# Mutating an antibody Fv against a Lactobacillus acyl carrier protein

A phenylalanine, the only aromatic residue of the site, lay in a loop among acidic side chains on the target, an acyl carrier protein from Lactobacillus.

Target sequence: MKDKLIEILKENLEIDDDTLRTINSKTILFGPLTETGFDSIDAMAYIAGLRREFNIPNDQNITLDNIISIEATTNWLKEKKYAI

Starting antibody Fv: VH: QVQLKQSGPGLVQPSQSLSITCTVSGFTFTKYSFHWVRQSPGKGLEWLGVIARDGTTTYNTPFTSRLSINKDNSKSQVFFKMNSLQSNDTAIYYCARSYGNYNRPFDYWGQGTLVTVSA VL: DILLTQSPVILSVSPGERVSFSCRASQSIRKFLHWYQQRTNGSPRLLIKYATTVLSGIPSRFSGSGSGTDFTLSINSVESEDIADYYCQQGYSSHVTFGAGTKLELK

Co-folded model of the target and the binder:
């Protein structure tokens, strides 16, 4: 799961290899005082990548708290039955 | 290949305006914020301001009355304009990029533009 | 604004020696401290971001440490190509500030 979500980040956001190496499952991905520096535009791109990869319907609400980290995203995908 | 290429004059008369264009290539322009920094023997590296990727500008306090930063997304260009130059504005002026809307590290810099204001 | 104080002003060392560059912030900036190298006639080059993250392509002899107010850049075995000015920069506040720099020179 972690590697799949990292690939979604790489494909949908501009992220350098140095920043990628700092991301673990608990890293806070979005906000002004994060090492990624990702903002709401980046969060929208990540969500779009998640919808494509996991076939998530457009009417399914996805909040920032659901996707704030790799761990949060993984737990939310399993909770909603989009991933095993 | 990431490039930030700067234009602009070398010699400026007192009280005149300075204009520098930073033309970029090798990356998605609209995902980055662009900073302007100058360097002089008296003040070292001095941050002048930023235009964030969303177009919001922030200027360092001493420059708020005479500095204007703009951009053209379609041309991948950032424009620096500073009015009312005096001799203590003599410096090398740099543009630099950072990802996103926040103050992240400046991973690529332009080559610098030496600006000399005559006495 | 957040003041960054770099010390010493000049480091004079022999090749192969270990050196440390100090940067102290006037208030906590957590880990939002970045280090740049500037060689003669060059533009600044980002070496280390967020106090400790060394960029790809930077030699392994470079490292960074610290958080809060006290930060250190280290070169564990100085080489001649490392002769340059070194600057710290904070990205914590909306108004970016730089330290005054430390010049590294060989004896």

All structures were predicted, and each effect described comes from a computed assessment of the interface, with nothing measured. Numbering runs sequentially along each chain, without an antibody numbering scheme.

At the start, the heavy chain met target Glu14 and the stretch around Phe38, Asp39 and Asp42. The light chain covered target Asp16 to Thr22 and Leu33 to Glu35. Each trial mutated the current lead, initially this Fv, and was compared with it.

## Trial 1

Heavy Tyr99 to Leu came with light Leu55 to Glu and Ser56 to Gly. The tyrosine, in CDR-H3, had rested against target Glu14, Phe38 and Asp42, hydrogen bonding to the last. Both CDR-L2 residues had contacted target Asp18.

The variant scored far below the current lead and could not be placed reliably on the target. Losing hydrogen bonds while bringing an acid near Asp18 may have been responsible.

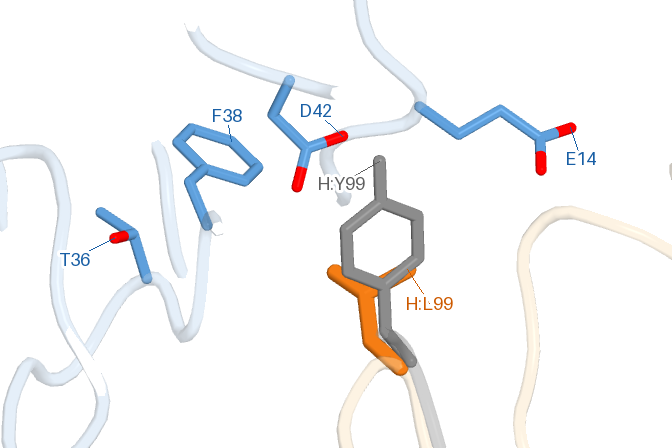
Heavy Tyr99 to Leu, overlaid on the earlier pose near target Glu14, Phe38 and Asp42, with the old side chain gray, the new one orange and target residues blue. Throughout, dashed lines are the polar contacts of just the one model drawn; only those that persist from model to model count as bonds in the text.

## Trial 2

Heavy Lys31 to Leu was paired with heavy Tyr99 to Arg. The CDR-H1 lysine had leaned on target Glu14, and the tyrosine had spanned Glu14, Phe38 and Asp42.

Predicted affinity increased greatly, and this became the current lead. Heavy Leu31 still lay against Glu14, while Arg99 packed on Phe38 and formed a salt bridge with Asp42. Arginine plausibly suited a spot with both a ring and an acid, although the two mutations were not separated.

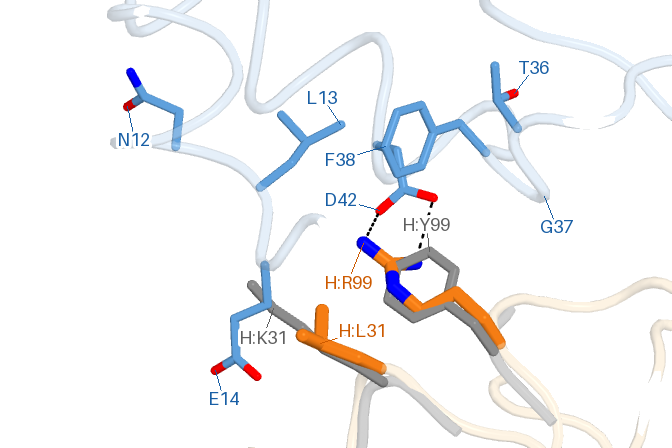
Heavy Tyr99 to Arg and Lys31 to Leu, with target Glu14, Phe38 and Asp42.

## Trial 3

The mutations were heavy Thr28 to Val, light Tyr50 to Ile and light Thr53 to Ser. Thr28 had hydrogen bonded to target Glu14, Tyr50 had lain against Glu35, and Thr53 had only grazed Asp18, Thr22 and Glu35.

The predicted effect was negative. Heavy Val28 bonded to Glu14 through its backbone, light Ile50 still met Glu35, and Ser53 just brushed Thr22. Removing hydroxyls beside two target acids may have been the cost.

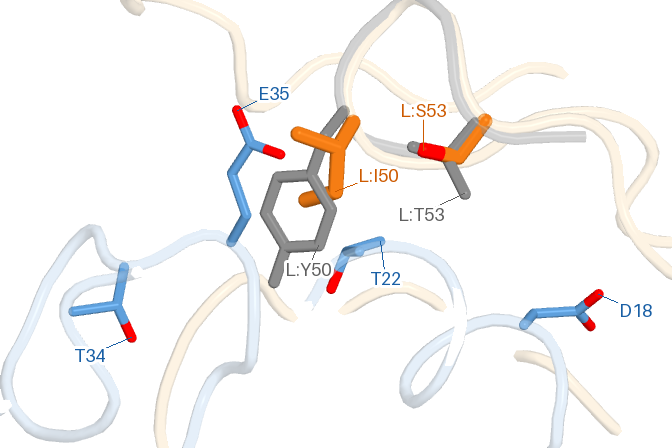
Light Tyr50 to Ile and Thr53 to Ser, near target Asp18, Thr22 and Glu35.

## Trial 4

Heavy Arg99 to Tyr and Tyr102 to Arg were combined with light Thr53 to Glu. Arg99 had engaged target Phe38 and Asp42, and Tyr102 had covered Gly31, Pro32 and Asp39. Light Thr53 had sat loosely near target Asp18, Thr22 and Glu35.

Predicted affinity was much lower, and no dependable pose emerged. An arginine elsewhere in CDR-H3 apparently could not make up for these losses, and the added glutamate may have been repelled.

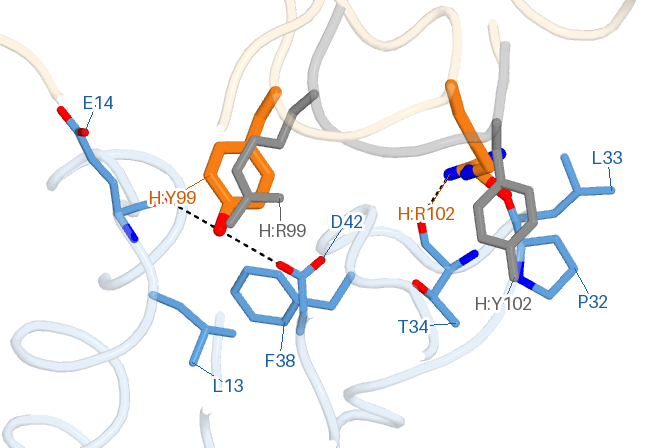
Heavy Tyr102 to Arg and Arg99 to Tyr, with target Pro32, Phe38 and Asp42.

## Trial 5

Heavy Arg99 to Tyr was joined by heavy Tyr102 to Phe and light Leu55 to Pro. The old heavy residues had contacted target Phe38 and Asp42, and Gly31, Pro32 and Asp39, respectively. Leu55 had skimmed Asp18 and Arg21.

This combination scored far below the current lead. Heavy Tyr99 recovered its original contacts, Phe102 made no lasting ones, and light Pro55 hardly reached Asp18. The missing salt bridge probably mattered, and the tyrosine hydroxyl may have helped seat ring 102.

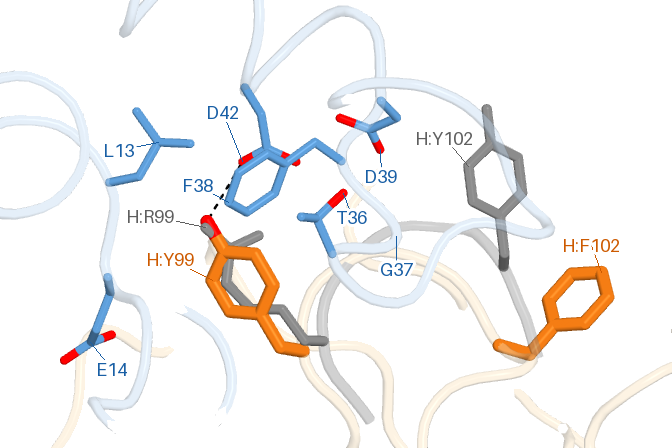
Heavy Arg99 to Tyr and Tyr102 to Phe, beside target Phe38, Asp39 and Asp42.

## Trial 6

Heavy Arg99 to Tyr, heavy Asn101 to Ser and light Gly91 to Ser were made together. Arg99 had bridged to target Asp42, the Asn101 backbone had bonded to Asp39, and Gly91 had no stable contact.

Predicted affinity decreased sharply. Heavy Ser101 hydrogen bonded to Asp39 and light Ser91 stayed off the target. Heavy Tyr99 again offered Asp42 a neutral hydrogen bond, so the lost charge pair was the likeliest cause.

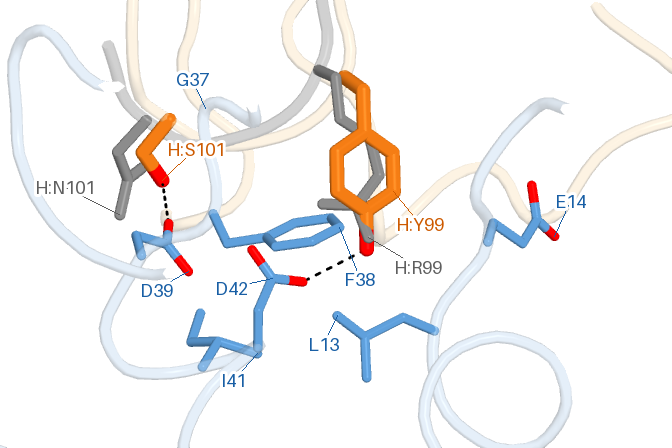
Heavy Arg99 to Tyr and Asn101 to Ser, with target Phe38, Asp39 and Asp42.

## Trial 7

Heavy Leu31 to Lys accompanied light Arg30 to Glu. The leucine had rested on target Glu14, and the CDR-L1 arginine had been in marginal contact with Leu33.

The predicted effect was strongly negative, leaving the pose uncertain. The starting Fv had docked with heavy Lys31, so suspicion fell more on the charge reversal facing an acidic target, though the leucine may also have mattered.

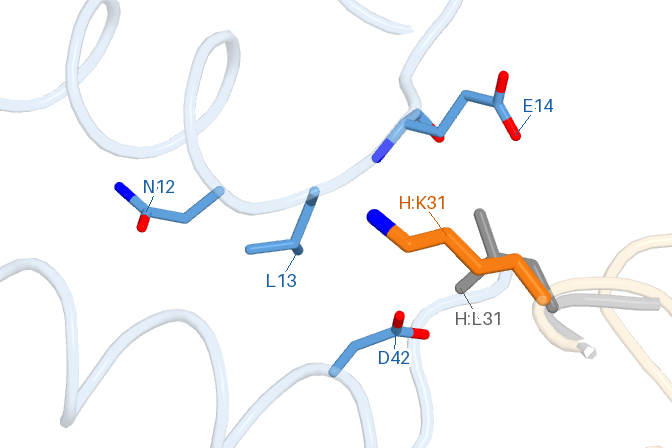
Heavy Leu31 to Lys, near target Leu13 and Glu14.

## Trial 8

Heavy Thr28 to Val was tested with heavy Asn101 to Ser. These residues had hydrogen bonded to target Glu14 and Asp39, respectively.

The pair scored below the current lead. Val28 kept only a backbone bond to Glu14, while Ser101 engaged Asp39 through both backbone and side chain. Those added contacts did not explain the decline, but the lost threonine hydroxyl might, as in trial 3.

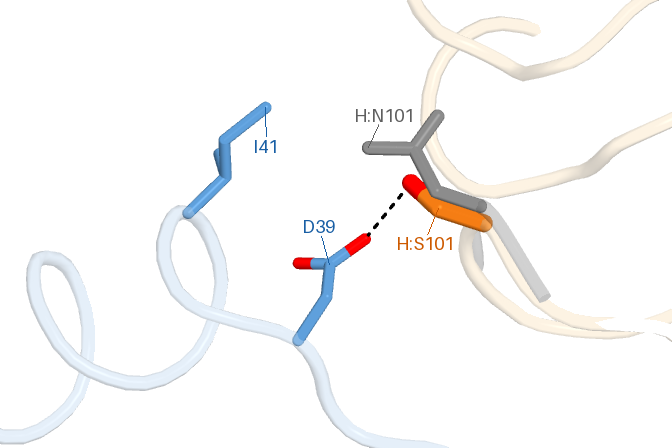
Heavy Asn101 to Ser, with target Asp39 and Ile41.

## Trial 9

CDR-H3 received heavy Asn101 to Tyr and Arg104 to Glu. Asn101 had bonded to target Asp39. Arg104 had lain against Gly37 and hydrogen bonded to the backbone of Gly31, Pro32 and Thr34.

Predicted affinity fell far, and the model found no convincing arrangement. Glutamate cannot donate hydrogen bonds to backbone carbonyls as arginine does, and the bulky tyrosine may have crowded Asp39.

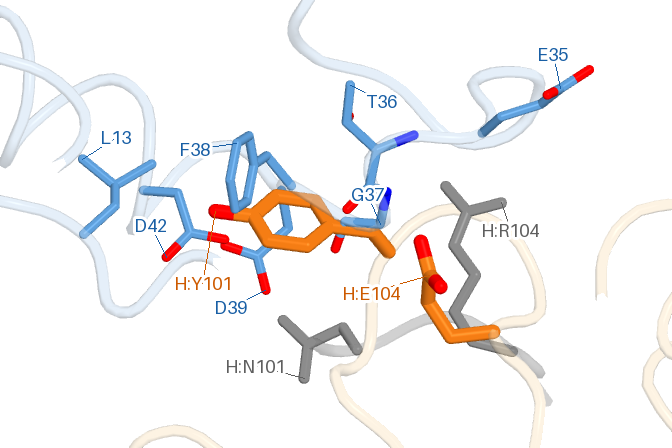
Heavy Arg104 to Glu and Asn101 to Tyr, overlaid on the earlier pose by target Gly37, Phe38 and Asp39.

## Trial 10

Heavy Pro105 to Ala and Phe106 to Leu, in CDR-H3, came with light Ser93 to Thr, in CDR-L3. None of the old residues had touched the target consistently.

Predicted affinity was higher, and the variant became the current lead. The new residues also stayed off the target. However, heavy Arg99 gained a hydrogen bond to the target Leu13 backbone and light Thr53 settled against Asp18 and Thr22, while heavy Arg104 left Gly37. The benefit was probably indirect, through the seating of the loops.

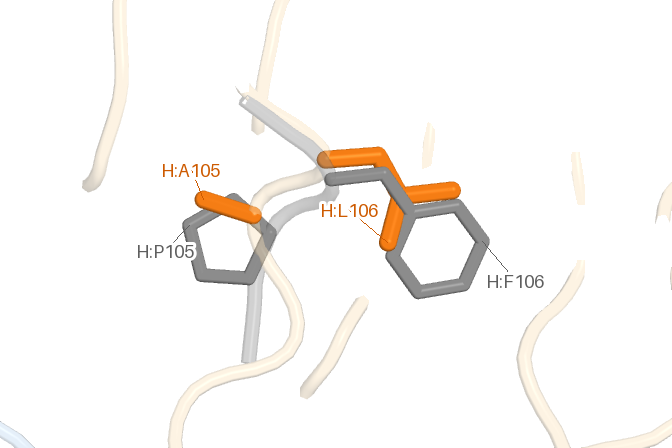
Heavy Pro105 to Ala and Phe106 to Leu, with no target residue close enough to draw.

## Trial 11

Heavy Leu31 to Met was coupled with light Phe32 to Asp. Leu31 had contacted target Glu14, and Phe32 had packed against Leu33.

The predicted effect was negative. Heavy Met31 reached both Leu13 and Glu14, but light Asp32 had no stable partner. Giving up the hydrophobic contact with target Leu33 seemed the likelier cost.

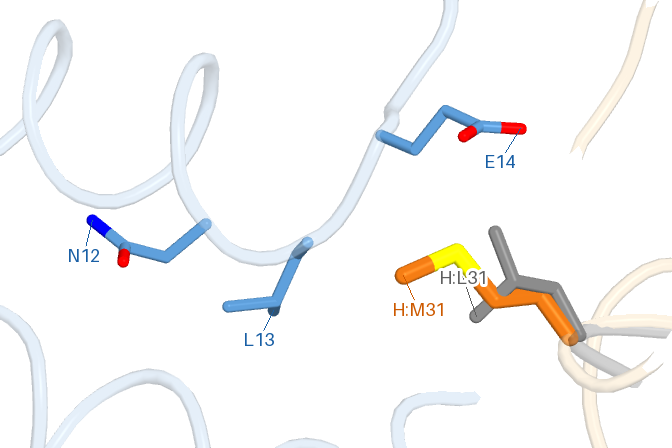
Heavy Leu31 to Met, beside target Leu13 and Glu14.

## Trial 12

The light chain took Phe32 to Ser, Leu55 to Val and Ser56 to Asp. Phe32 had covered target Leu33, Leu55 had grazed Asp18, and the Ser56 backbone had bonded to Asp18.

Predicted affinity decreased. Ser32 lost Leu33, and Val55 remained peripheral. Asp56 kept the backbone bond and formed a salt bridge with target Arg21, but sat close to Asp17 and Asp18. Repulsion and the missing ring may have outweighed that bridge.

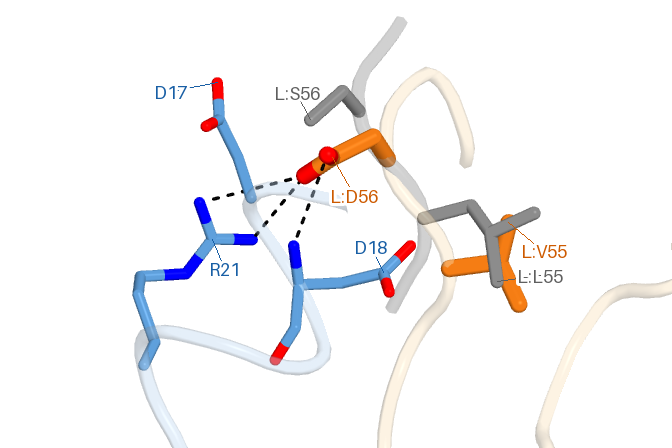
Light Ser56 to Asp and Leu55 to Val, with target Asp17, Asp18 and Arg21.

## Trial 13

Heavy Thr28 to Lys came with light Arg30 to Tyr and Ser56 to Tyr. The old residues had hydrogen bonded to target Glu14, the Leu33 backbone and Asp18, respectively.

The result scored below the current lead. Heavy Lys28 scarcely reached Glu14 despite its opposite charge, light Tyr30 made no steady contact, and Tyr56 retained the backbone bond to Asp18. The lost bonds to Glu14 and Leu33 were plausible causes.

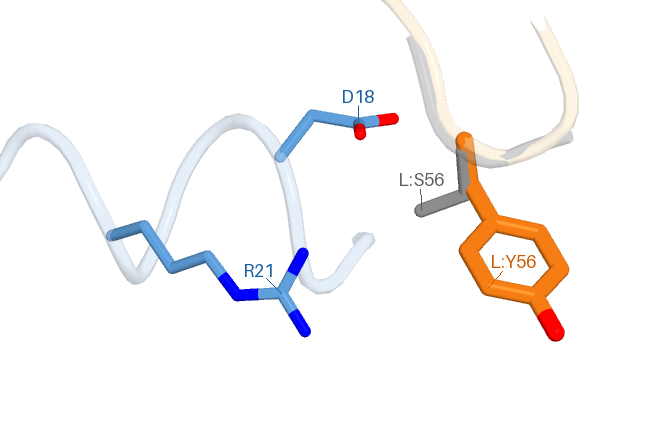
Light Ser56 to Tyr, near target Asp18 and Arg21.

## Trial 14

Two tyrosines changed, through heavy Tyr102 to Ile and light Tyr50 to Phe. The first had covered target Gly31, Pro32 and Asp39, and the second had rested on Glu35.

Predicted affinity was far lower. Light Phe50 still met Glu35, whereas heavy Ile102 held only Pro32. This pointed to position 102, where every replacement so far had come with a large decline, though never as a lone mutation.

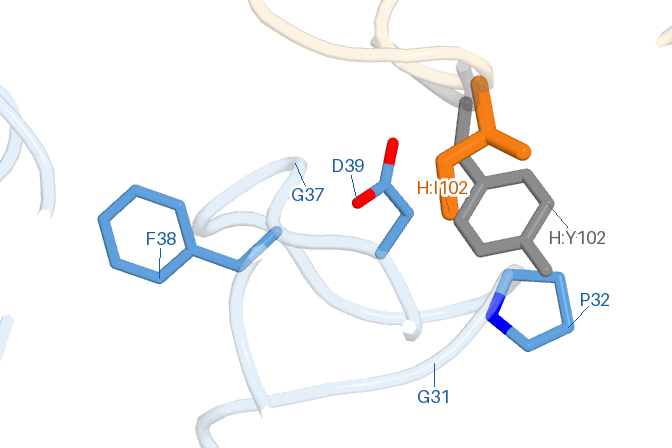
Heavy Tyr102 to Ile, with target Gly31, Pro32 and Asp39.

## Trial 15

Heavy Thr28 to Asp was combined with light Tyr50 to Trp and Tyr92 to Arg. Thr28 had bonded to target Glu14, while the tyrosines had packed against Glu35 and Leu33, respectively.

The predicted effect was large and negative, with no trustworthy pose. An acid facing Glu14, a larger ring at Glu35 and a charge beside Leu33 could each have contributed.

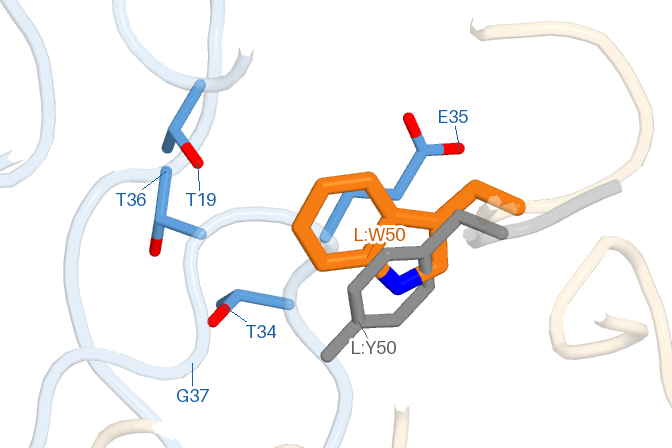
Light Tyr50 to Trp, near target Thr34, Glu35 and Thr36.

## Trial 16

The mutations were heavy Thr28 to Ser, heavy Tyr102 to Arg and light Ser56 to Gln. Thr28 had bonded to target Glu14 and Ser56 to Asp18, while Tyr102 had spanned Gly31, Pro32 and Asp39.

The variant scored far below the current lead and again lacked a reliable placement. Heavy Arg102, shared with trial 4, was the main suspect, since its charge may have been a poor substitute for a ring against the target's glycine and proline.

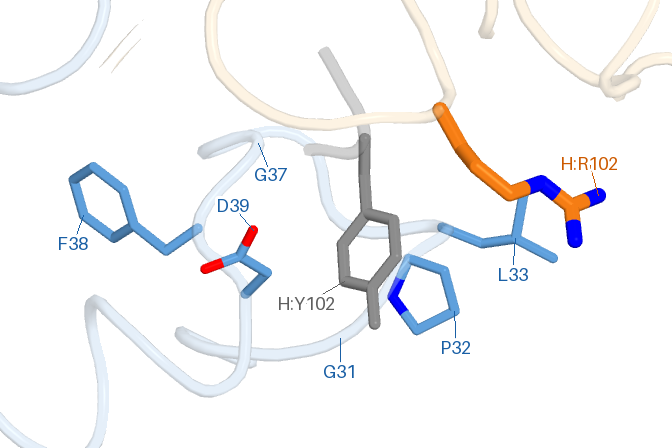
Heavy Tyr102 to Arg, with target Gly31, Pro32 and Asp39.

## The resulting design

The best design came from trial 10. It carried heavy Lys31 to Leu, Tyr99 to Arg, Pro105 to Ala and Phe106 to Leu, plus light Ser93 to Thr. Its predicted affinity was far higher than that of the start, and its interface was modelled with confidence.

Final sequence: VH: QVQLKQSGPGLVQPSQSLSITCTVSGFTFTLYSFHWVRQSPGKGLEWLGVIARDGTTTYNTPFTSRLSINKDNSKSQVFFKMNSLQSNDTAIYYCARSRGNYNRALDYWGQGTLVTVSA VL: DILLTQSPVILSVSPGERVSFSCRASQSIRKFLHWYQQRTNGSPRLLIKYATTVLSGIPSRFSGSGSGTDFTLSINSVESEDIADYYCQQGYTSHVTFGAGTKLELK

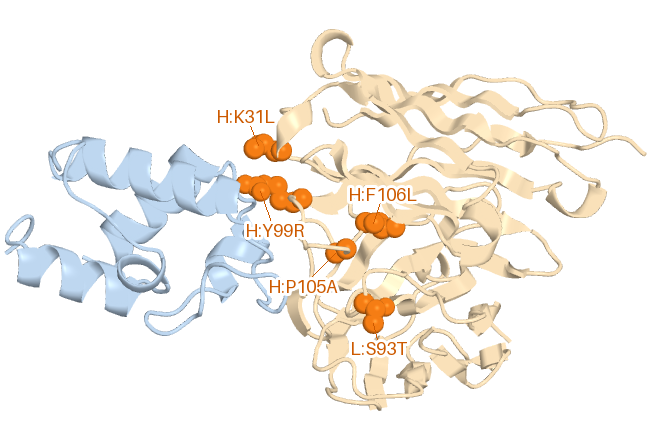
The final complex, with the target pale blue, the binder pale orange and side chains that differ from the start as orange spheres.

## What the predictions favored

The predictions favored positive charges placed directly against target acids. Heavy Arg99 paired with Asp42, heavy Arg53 with Asp39 and Asp42, and the light framework residue Lys49 with Asp16 and Asp18, although the last two binder residues were never varied. At target Glu14, the preferred partners were a small hydrogen bonder, heavy Thr28, and a nonpolar neighbor, heavy Leu31.

The target loop from Gly31 to Asp39 favored aromatic cover: heavy Tyr102 at Gly31 and Pro32, light Phe32 and Tyr92 at Leu33, and light Tyr50 at Glu35. Heavy Asn101 and light Arg30 added hydrogen bonds to this loop. Residues behind the contacts also appeared worth varying.

The changes to avoid were replacing heavy Arg99 or Tyr102, removing the rings beside target Leu33, and adding acids near this already acidic surface. Because mutations always came in groups, each of these preferences remained an inference.